Researcher: The surface this nanobody covers is a patch of strands and loops, flanked by helices, on a putative amidophosphoribosyltransferase from Endozoicomonas.

The target sequence is: MTASLAEVLRQHYHQEIWPEAIIPVPLHRKRLQQRGYNQALLLAKALNRQLKDKKMVLDKKMVKRIRATEAQQQLKASERLKNIRGAFVCRETGYRHVAIVDDVVTTGETVSELSRVLKKQGVKTIDVWCLVRTPAI

The starting binder is: EVQLVESGGGLVQAGGSLRLSCAASGSISSNGVKRWYRQAPGKQRELVASISSSGSADYVDSVKGRFTISRDNAENTLYLQMNSLKPEDTAVYYCWDFDFDNDDEPYWGQGTQVTVSS

Predicted structure:
Amino acid sequence: MTASLAEVLRQHYHQEIWPEAIIPVPLHRKRLQQRGYNQALLLAKALNRQLKDKKMVLDKKMVKRIRATEAQQQLKASERLKNIRGAFVCRETGYRHVAIVDDVVTTGETVSELSRVLKKQGVKTIDVWCLVRTPAI
Amino acid sequence: EVQLVESGGGLVQAGGSLRLSCAASGSISSNGVKRWYRQAPGKQRELVASISSSGSADYVDSVKGRFTISRDNAENTLYLQMNSLKPEDTAVYYCWDFDFDNDDEPYWGQGTQVTVSS
């Protein structure tokens, strides 16, 4: 399944500079305990194995997701956008170019907030890798 | 073990100013992210401002240009300068601290009340 995404990425980056690191979108600790896995991390691991020759770092510890109260999941859409602000904390990094990995990207709020936080920490170029991207409508 | 204590809250007229301070008791890393949150009556706690260890500040739109977050790493103190206050700024303000390397959860202060009268 990830083999076709890895081939698409090889075509996309044929003469381009590859990211230095792969950053899976984190789950909050509480949600990870309930589910037992992070789908974005599983996708990132599979991609890193298939793109091993590109010598990217899979950095699952660079970003943490904080702010997982039970009440946030009952909020209206406008209030959910408000609550994604501040959901991530990122350590200082020397990376200039990273790829964010998520299994599904819909309206893009999660990826946009994570990208904003990474840029504040010095990242210049951010690519998004996902299995499914649906347009907002 | 680590406690965050806010001060500087109070009652102020619209258009006025207040300066909030947050002192930490105990040892916390200067390499952490610090934030101010607020909670108005009947509403969820919301982010107000964030500051990195290098001093890079970030604000929500409703306070940009009016509030300034700052930190003194030598004194382990966080500040929020609030100018041009409006009644909608009325809330309990909470100091927040997170050491990425050592913490699984952030530390929260107990809160300080800010009331802006018209």
């Amino acid at each position: 399944m990830t083999a076709s995404l890895a081939e698409v990425l090889r075509q996309h980056y044929h003469q381009e500079i590859w990211p230095e690191a792969i950053i899976p979108v984190p789950l909050h600790r509480k949600r990870l305990q309930q589910r037992g896995y992070n789908q974005a991390l599983l996708l990132a691991k599979a991609l890193n194995r298939q793109l091993k020759d590109k010598k990217m770092v899979l950095d699952k510890k660079m970003v943490k997701r904080i702010r997982a109260t039970e009440a946030q999941q009952q909020l209206k859409a406008s209030e959910r956008l408000k609550n994604i602000r501040g959901a991530f904390v990122c350590r200082e990094t020397g990376y200039r170019h990273v790829a964010i990995v998520d299994d599904v990207v819909t309206t893009g709020e999660t990826v946009s907030e994570l990208s904003r936080v990474l840029k504040k920490q010095g990242v210049k170029t951010i690519d998004v890798w996902c299995l499914v991207r649906t347009p907002a409508i | 073990e680590v406690q965050l204590v806010e001060s500087g809250g109070g009652l102020v007229q619209a258009g006025g100013s207040l300066r909030l301070s947050c002192a930490a008791s105990g040892s916390i890393s200067s390499n952490g992210v610090k934030r101010w949150y607020r909670q108005a009556p009947g509403k969820q706690r919301e982010l107000v401002a964030s500051i990195s260890s290098s001093g890079s500040a970030d604000y929500v739109d409703s306070v940009k240009g009016r509030f300034t977050i700052s930190r003194d790493n030598a004194e382990n103190t966080l500040y929020l300068q609030m100018n041009s206050l409006k009644p909608e700024d009325t809330a309990v303000y909470y100091c927040w601290d997170f050491d990425f390397d050592n913490d699984d959860e952030p530390y929260w202060g107990q809160g300080t009340q800010v009331t802006v009268s018209s």

How do the two meet?

Modeller: The structures and binding outcomes here are all computed, and none is measured. Numbering runs sequentially along each chain, without an antibody scheme. The binder's CDR1 lies near target Gly86 to Val89, CDR2 reaches Arg85 and Arg116, and CDR3 covers Lys64, Ile66 and Arg91. Each variant carries binder mutations and is compared with the parent, the best design so far.

Researcher: What happens with aspartate 58 to threonine and aspartate 101 to glycine?

Modeller: The calculation strongly disfavors the pair. In the parent, Asp58 in CDR2 forms salt bridges with target Arg85 and Arg116, and Asp101 in CDR3 forms one with target Arg91. The variant has no reliable placement, plausibly because neutral replacements cannot complement those positive charges.

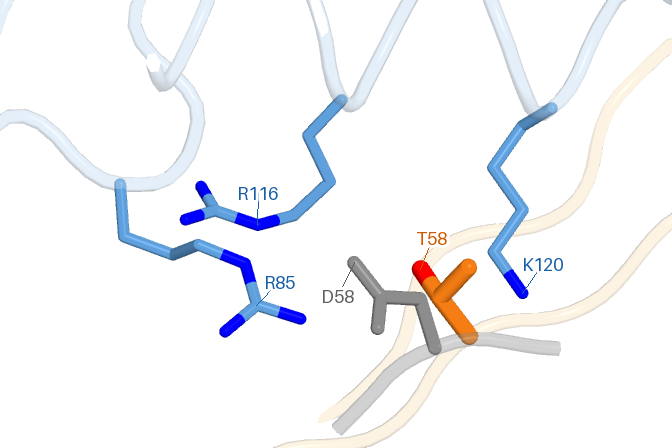
Aspartate 58 to threonine, with the old side chain gray, the new one orange, and target Arg85, Arg116 and Lys120 blue. Dashes in these pictures mark polar contacts in a single prediction; the discussion ignores those that don't recur across predictions.

Researcher: And arginine 35 to lysine with serine 53 to leucine?

Modeller: This is heavily disfavored, and its pose is uncertain. Arg35 in CDR1 normally hydrogen-bonds to the backbone of target Gly86 and Phe88, while Ser53 in CDR2 only grazes target Glu92. Lysine keeps the charge but lacks arginine's broad array of hydrogen-bond donors, though leucine's bulk could also matter.

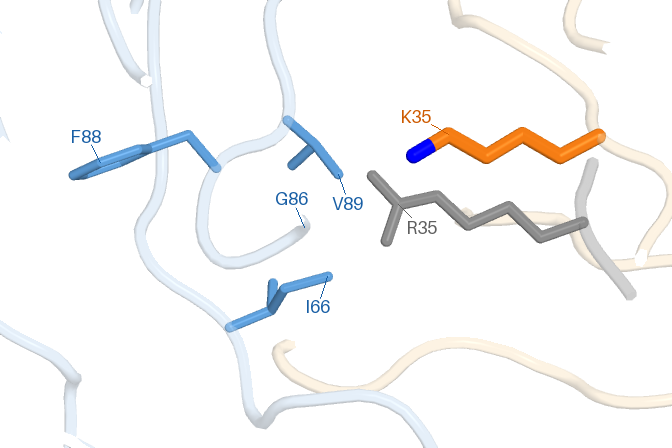
Arginine 35 to lysine, beside target Gly86 and Phe88.

Researcher: What about phenylalanine 100 to glutamate alone?

Modeller: It is disfavored by a wide margin. Phe100 in CDR3 rests against target Met62 to Lys64 and Val89 to Arg91, with a backbone hydrogen bond to Lys64. With glutamate, no dependable complex emerges, suggesting that a negative charge cannot replace the ring's packing, even between basic residues.

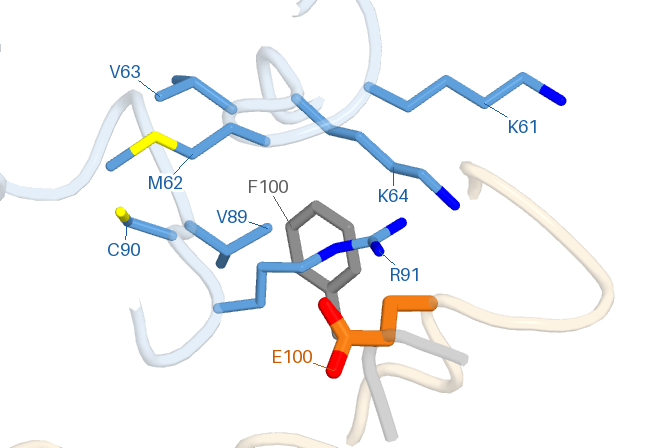
Phenylalanine 100 to glutamate, among target Lys64, Val89 and Arg91.

Researcher: How does asparagine 31 to arginine fare with arginine 35 to proline?

Modeller: The calculation strongly disfavors it and leaves the pose unresolved. Asn31 in CDR1 has no stable contact to lose. Proline cannot supply Arg35's hydrogen bonds to the target backbone and may distort the nanobody itself.

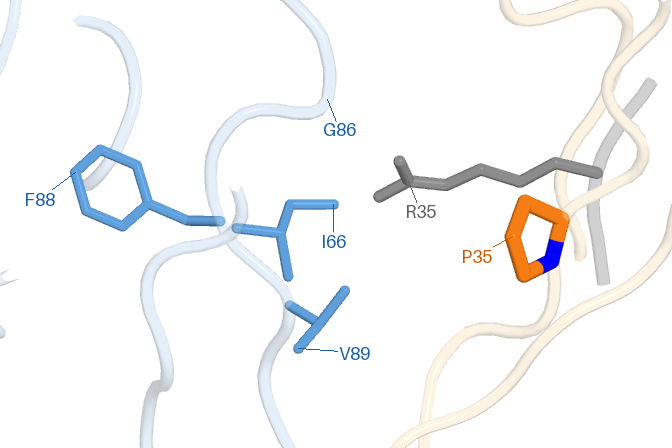
Arginine 35 to proline, near target Gly86 and Phe88.

Researcher: Take phenylalanine 100 to tyrosine with aspartate 104 to tyrosine.

Modeller: That variant is disfavored. Tyr100 keeps much of the ring's packing and hydrogen-bonds to the backbone of target Lys61, Met62 and Val63. In CDR3, Tyr104 lies against target Arg29 and Lys64, where aspartate only brushed Lys64. Contacts also appear elsewhere, so a longer contact list need not mean better predicted binding.

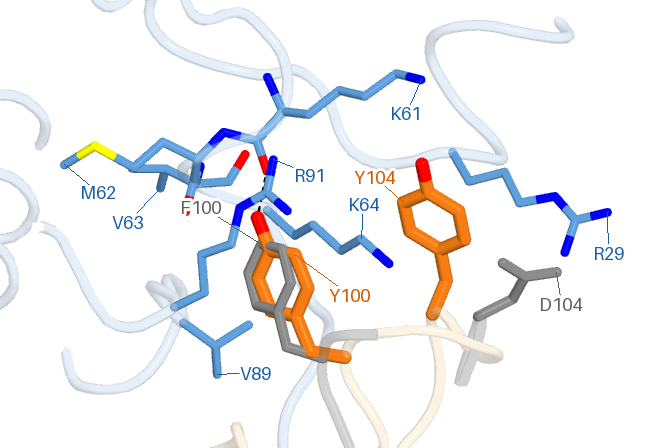
Phenylalanine 100 to tyrosine and aspartate 104 to tyrosine, with target Arg29 and Lys61 to Lys64.

Researcher: What of arginine 35 to histidine with phenylalanine 100 to isoleucine?

Modeller: They are sharply disfavored, with no trustworthy pose. Histidine may be too short to reach target Gly86 and Phe88, and branched isoleucine may fit poorly where the flat ring lay. Their effects cannot be separated.

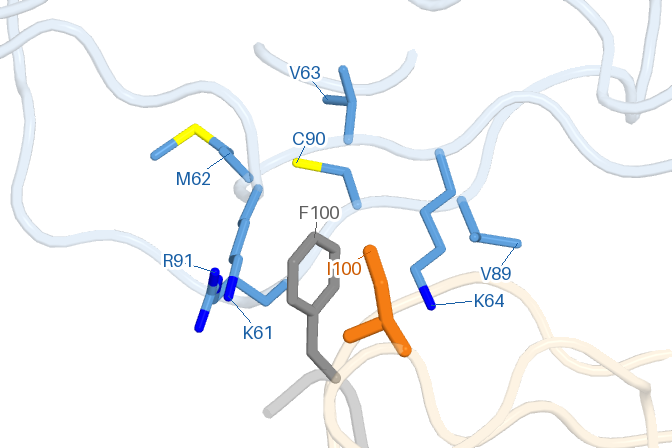
Phenylalanine 100 to isoleucine, beside target Lys64, Val89 and Arg91.

Researcher: Suppose phenylalanine 100 to tyrosine comes with asparagine 31 to serine.

Modeller: The calculation disfavors this too. Binder position 31 still has no lasting contact, Tyr100 makes the same bonds as before, and binder Asp103 loses its backbone hydrogen bond to target Lys64. Tyrosine is the shared suspect, perhaps because removing water from its hydroxyl costs more than the new bonds repay.

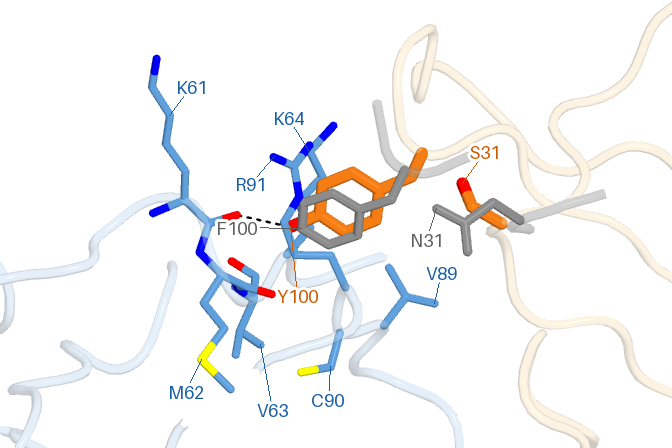
Phenylalanine 100 to tyrosine and asparagine 31 to serine, with target Lys61 to Lys64.

Researcher: And tyrosine 59 to isoleucine with proline 106 to isoleucine?

Modeller: This pair is favored and becomes the parent. Position 59 in CDR2 keeps its backbone hydrogen bond to target Arg85, and position 106 in CDR3 has no stable contact either way. Binder Ser56 and Ala57 gain hydrogen bonds to target Lys120, and binder Asp104 settles against target Lys64. Meanwhile, Phe100 loses its contacts with target Met62 and Val63 and its bond to Lys64. The loops may have shifted, but the contacts single out neither mutation.

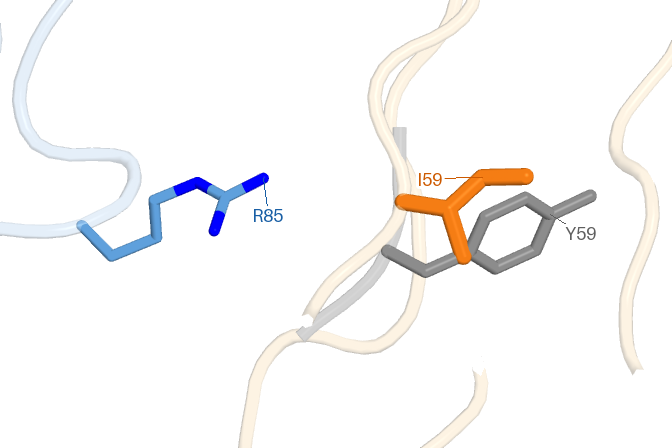
Tyrosine 59 to isoleucine, beside target Arg85.

Researcher: What does serine 53 to alanine do?

Modeller: The calculation favors it, and it is carried forward. In the parent, Ser53 hydrogen-bonds to target Glu92. Alanine bonds through its backbone instead and nestles against that glutamate, so a small methyl group seems to fit better. Binder Ile106 also meets target Ile66, although binder Ala57 and Ile59 lose their backbone bonds.

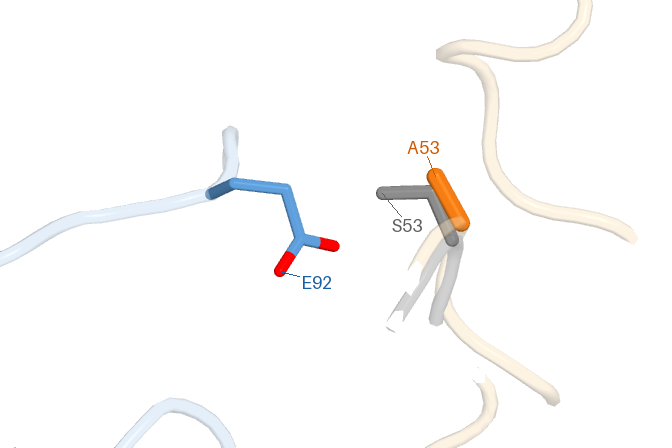
Serine 53 to alanine, beside target Glu92.

Researcher: How about arginine 35 to tyrosine with serine 54 to aspartate?

Modeller: That is strongly disfavored, and the binder cannot be placed reliably. Tyrosine probably cannot reproduce Arg35's bonds to the target backbone. Ser54 in CDR2 hydrogen-bonds to target Glu92, so aspartate would also bring like charges together.

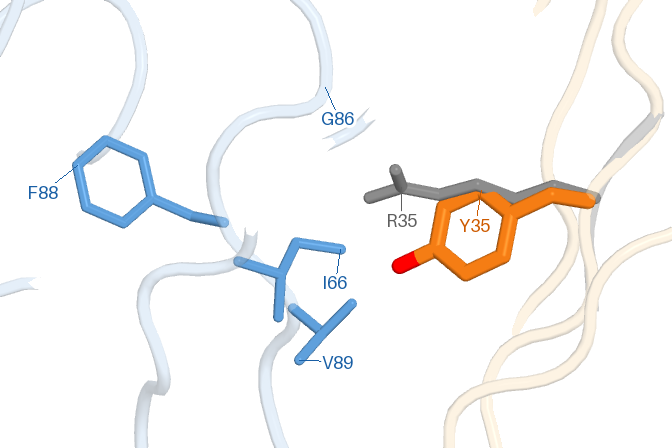
Arginine 35 to tyrosine, overlaid on the parent's pose near target Gly86 and Phe88.

Researcher: And arginine 35 to isoleucine with serine 56 to threonine?

Modeller: Again the calculation heavily disfavors the variant, giving no clear pose. Isoleucine's side chain offers no donors to target Gly86 and Phe88. Threonine could in principle keep Ser56's bond to the backbone of target Lys120, making the lost arginine the likelier cause.

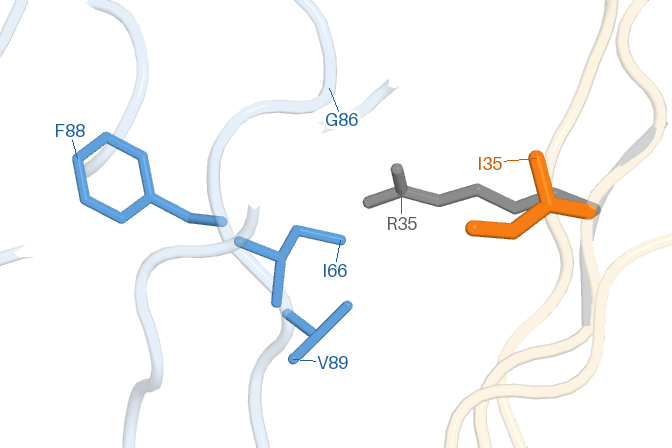
Arginine 35 to isoleucine, overlaid on the parent's pose beside target Gly86 and Phe88.

Researcher: What follows from aspartate 58 to glycine with phenylalanine 100 to methionine?

Modeller: Together they are greatly disfavored, and the arrangement is uncertain. Glycine removes the charge paired with target Arg85 and Arg116, while flexible methionine replaces a rigid ring against target Val89 and its neighbors. Either loss could be responsible.

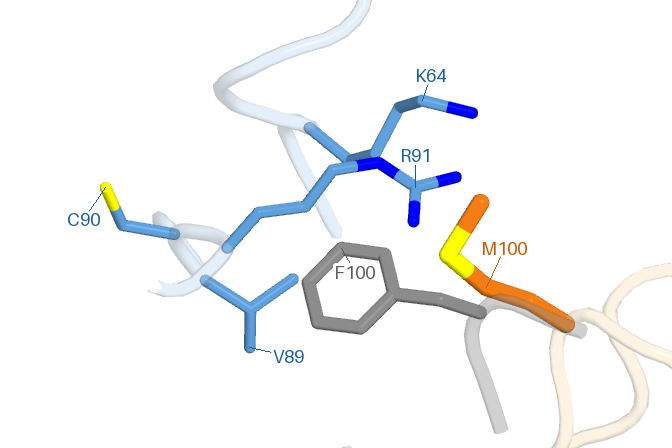
Phenylalanine 100 to methionine, overlaid on the parent's pose with target Lys64 and Val89 to Arg91.

Researcher: Consider arginine 35 to lysine with isoleucine 106 to valine.

Modeller: Conservative as both look, they are strongly disfavored, with no credible pose. Valine merely trims a side chain touching target Ile66. Since lysine has now fared badly with different partners, positive charge alone seems insufficient at binder position 35.

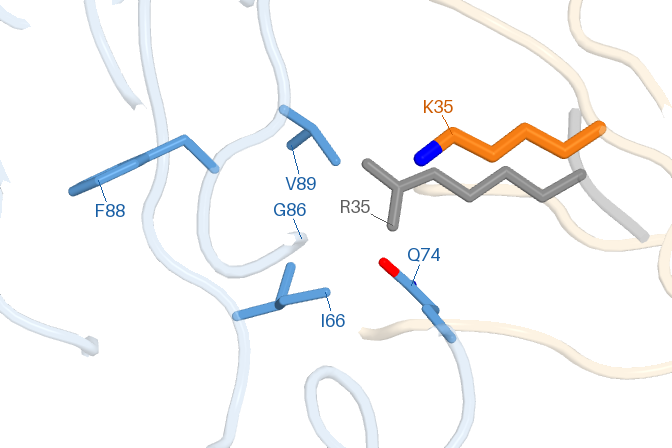
Arginine 35 to lysine, with target Ile66, Gly86 and Phe88.

Researcher: What about valine 33 to arginine with serine 52 to asparagine?

Modeller: The calculation disfavors them by a large margin and finds no settled pose. Val33 in CDR1 makes a hydrophobic contact with target Val89, and Ser52 in CDR2 skims target Glu92 and Gln121. Larger side chains, especially charged arginine, may crowd this spot.

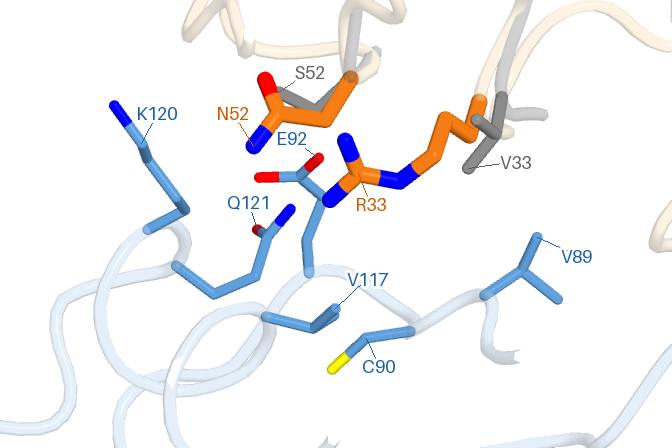
Valine 33 to arginine and serine 52 to asparagine, overlaid on the parent's pose near target Val89, Glu92 and Gln121.

Researcher: And serine 54 to glycine with glutamate 105 to lysine?

Modeller: These are favored, giving a new parent. Gly54 gives up serine's side-chain bond to target Glu92 but keeps the backbone one. Glu105 in CDR3, originally paired with target Arg29, has no persistent contact by now, and neither does lysine. Binder Trp96 gains packing and a hydrogen bond at target Ala68, while binder Gln44 and Ile106 lose contacts. Glycine may let CDR2 relax, but neither mutation is isolated.

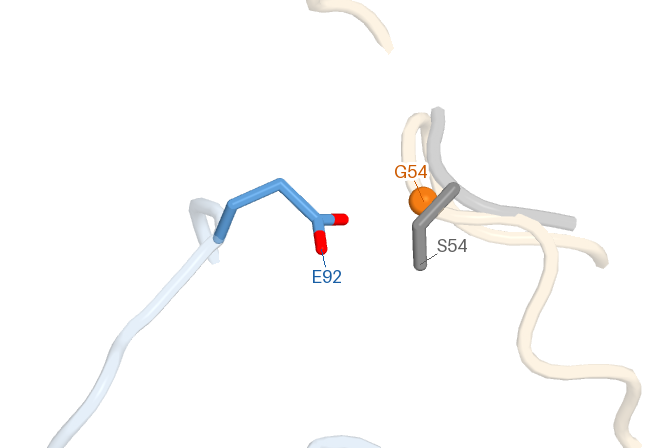
Serine 54 to glycine, beside target Glu92.

Researcher: How does asparagine 31 to aspartate do with lysine 34 to arginine?

Modeller: The calculation is essentially indifferent, so the parent stays. Neither CDR1 position holds the target before or after. Binder Asp101 regains its salt bridge with target Arg91, without evident benefit.

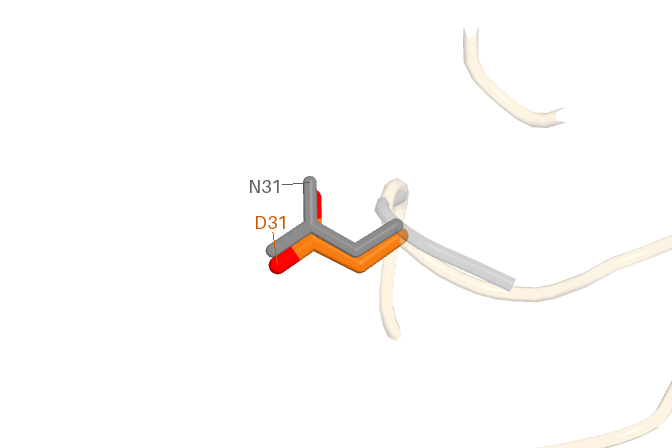
Asparagine 31 to aspartate, with no target residue close enough to draw.

Researcher: Which design comes out best overall?

Modeller: The one combining serine 53 to alanine, serine 54 to glycine, tyrosine 59 to isoleucine, glutamate 105 to lysine and proline 106 to isoleucine. It is strongly favored over the start, with a confidently predicted interface.

Its sequence is: EVQLVESGGGLVQAGGSLRLSCAASGSISSNGVKRWYRQAPGKQRELVASISAGGSADIVDSVKGRFTISRDNAENTLYLQMNSLKPEDTAVYYCWDFDFDNDDKIYWGQGTQVTVSS

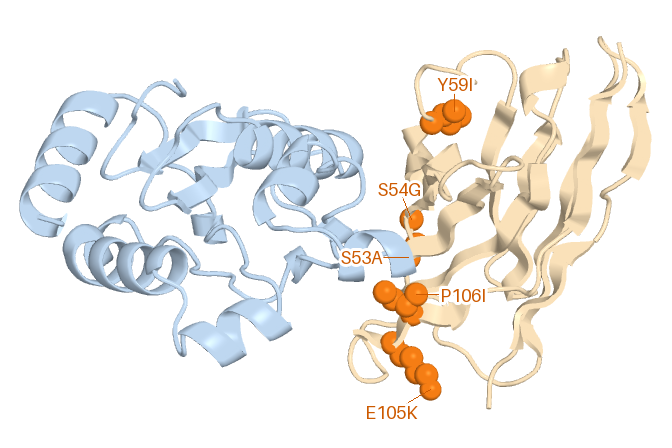
The whole final complex, with the target pale blue, the binder pale orange and the changed side chains as orange spheres.

Researcher: So what does this target want from a binder?

Modeller: The predictions favor keeping Arg35 to hydrogen-bond to the backbone of target Gly86 and Phe88, acidic Asp58 against target Arg85 and Arg116, and the plain ring of Phe100 between target Lys64 and Arg91. Of these, only Phe100 is tested alone. Binder Val33, Trp96 and Phe98 supply hydrophobic cover for target Ile66 and Val89. Near target Glu92, the preference is for small residues that bond through their backbone, Ala53 and possibly Gly54.

The calculation argues against replacing Arg35, even with lysine, or Phe100, even with tyrosine. More tentatively, it disfavors neutralizing Asp58, adding bulk at binder positions 33, 52 and 53, and placing an acid next to target Glu92.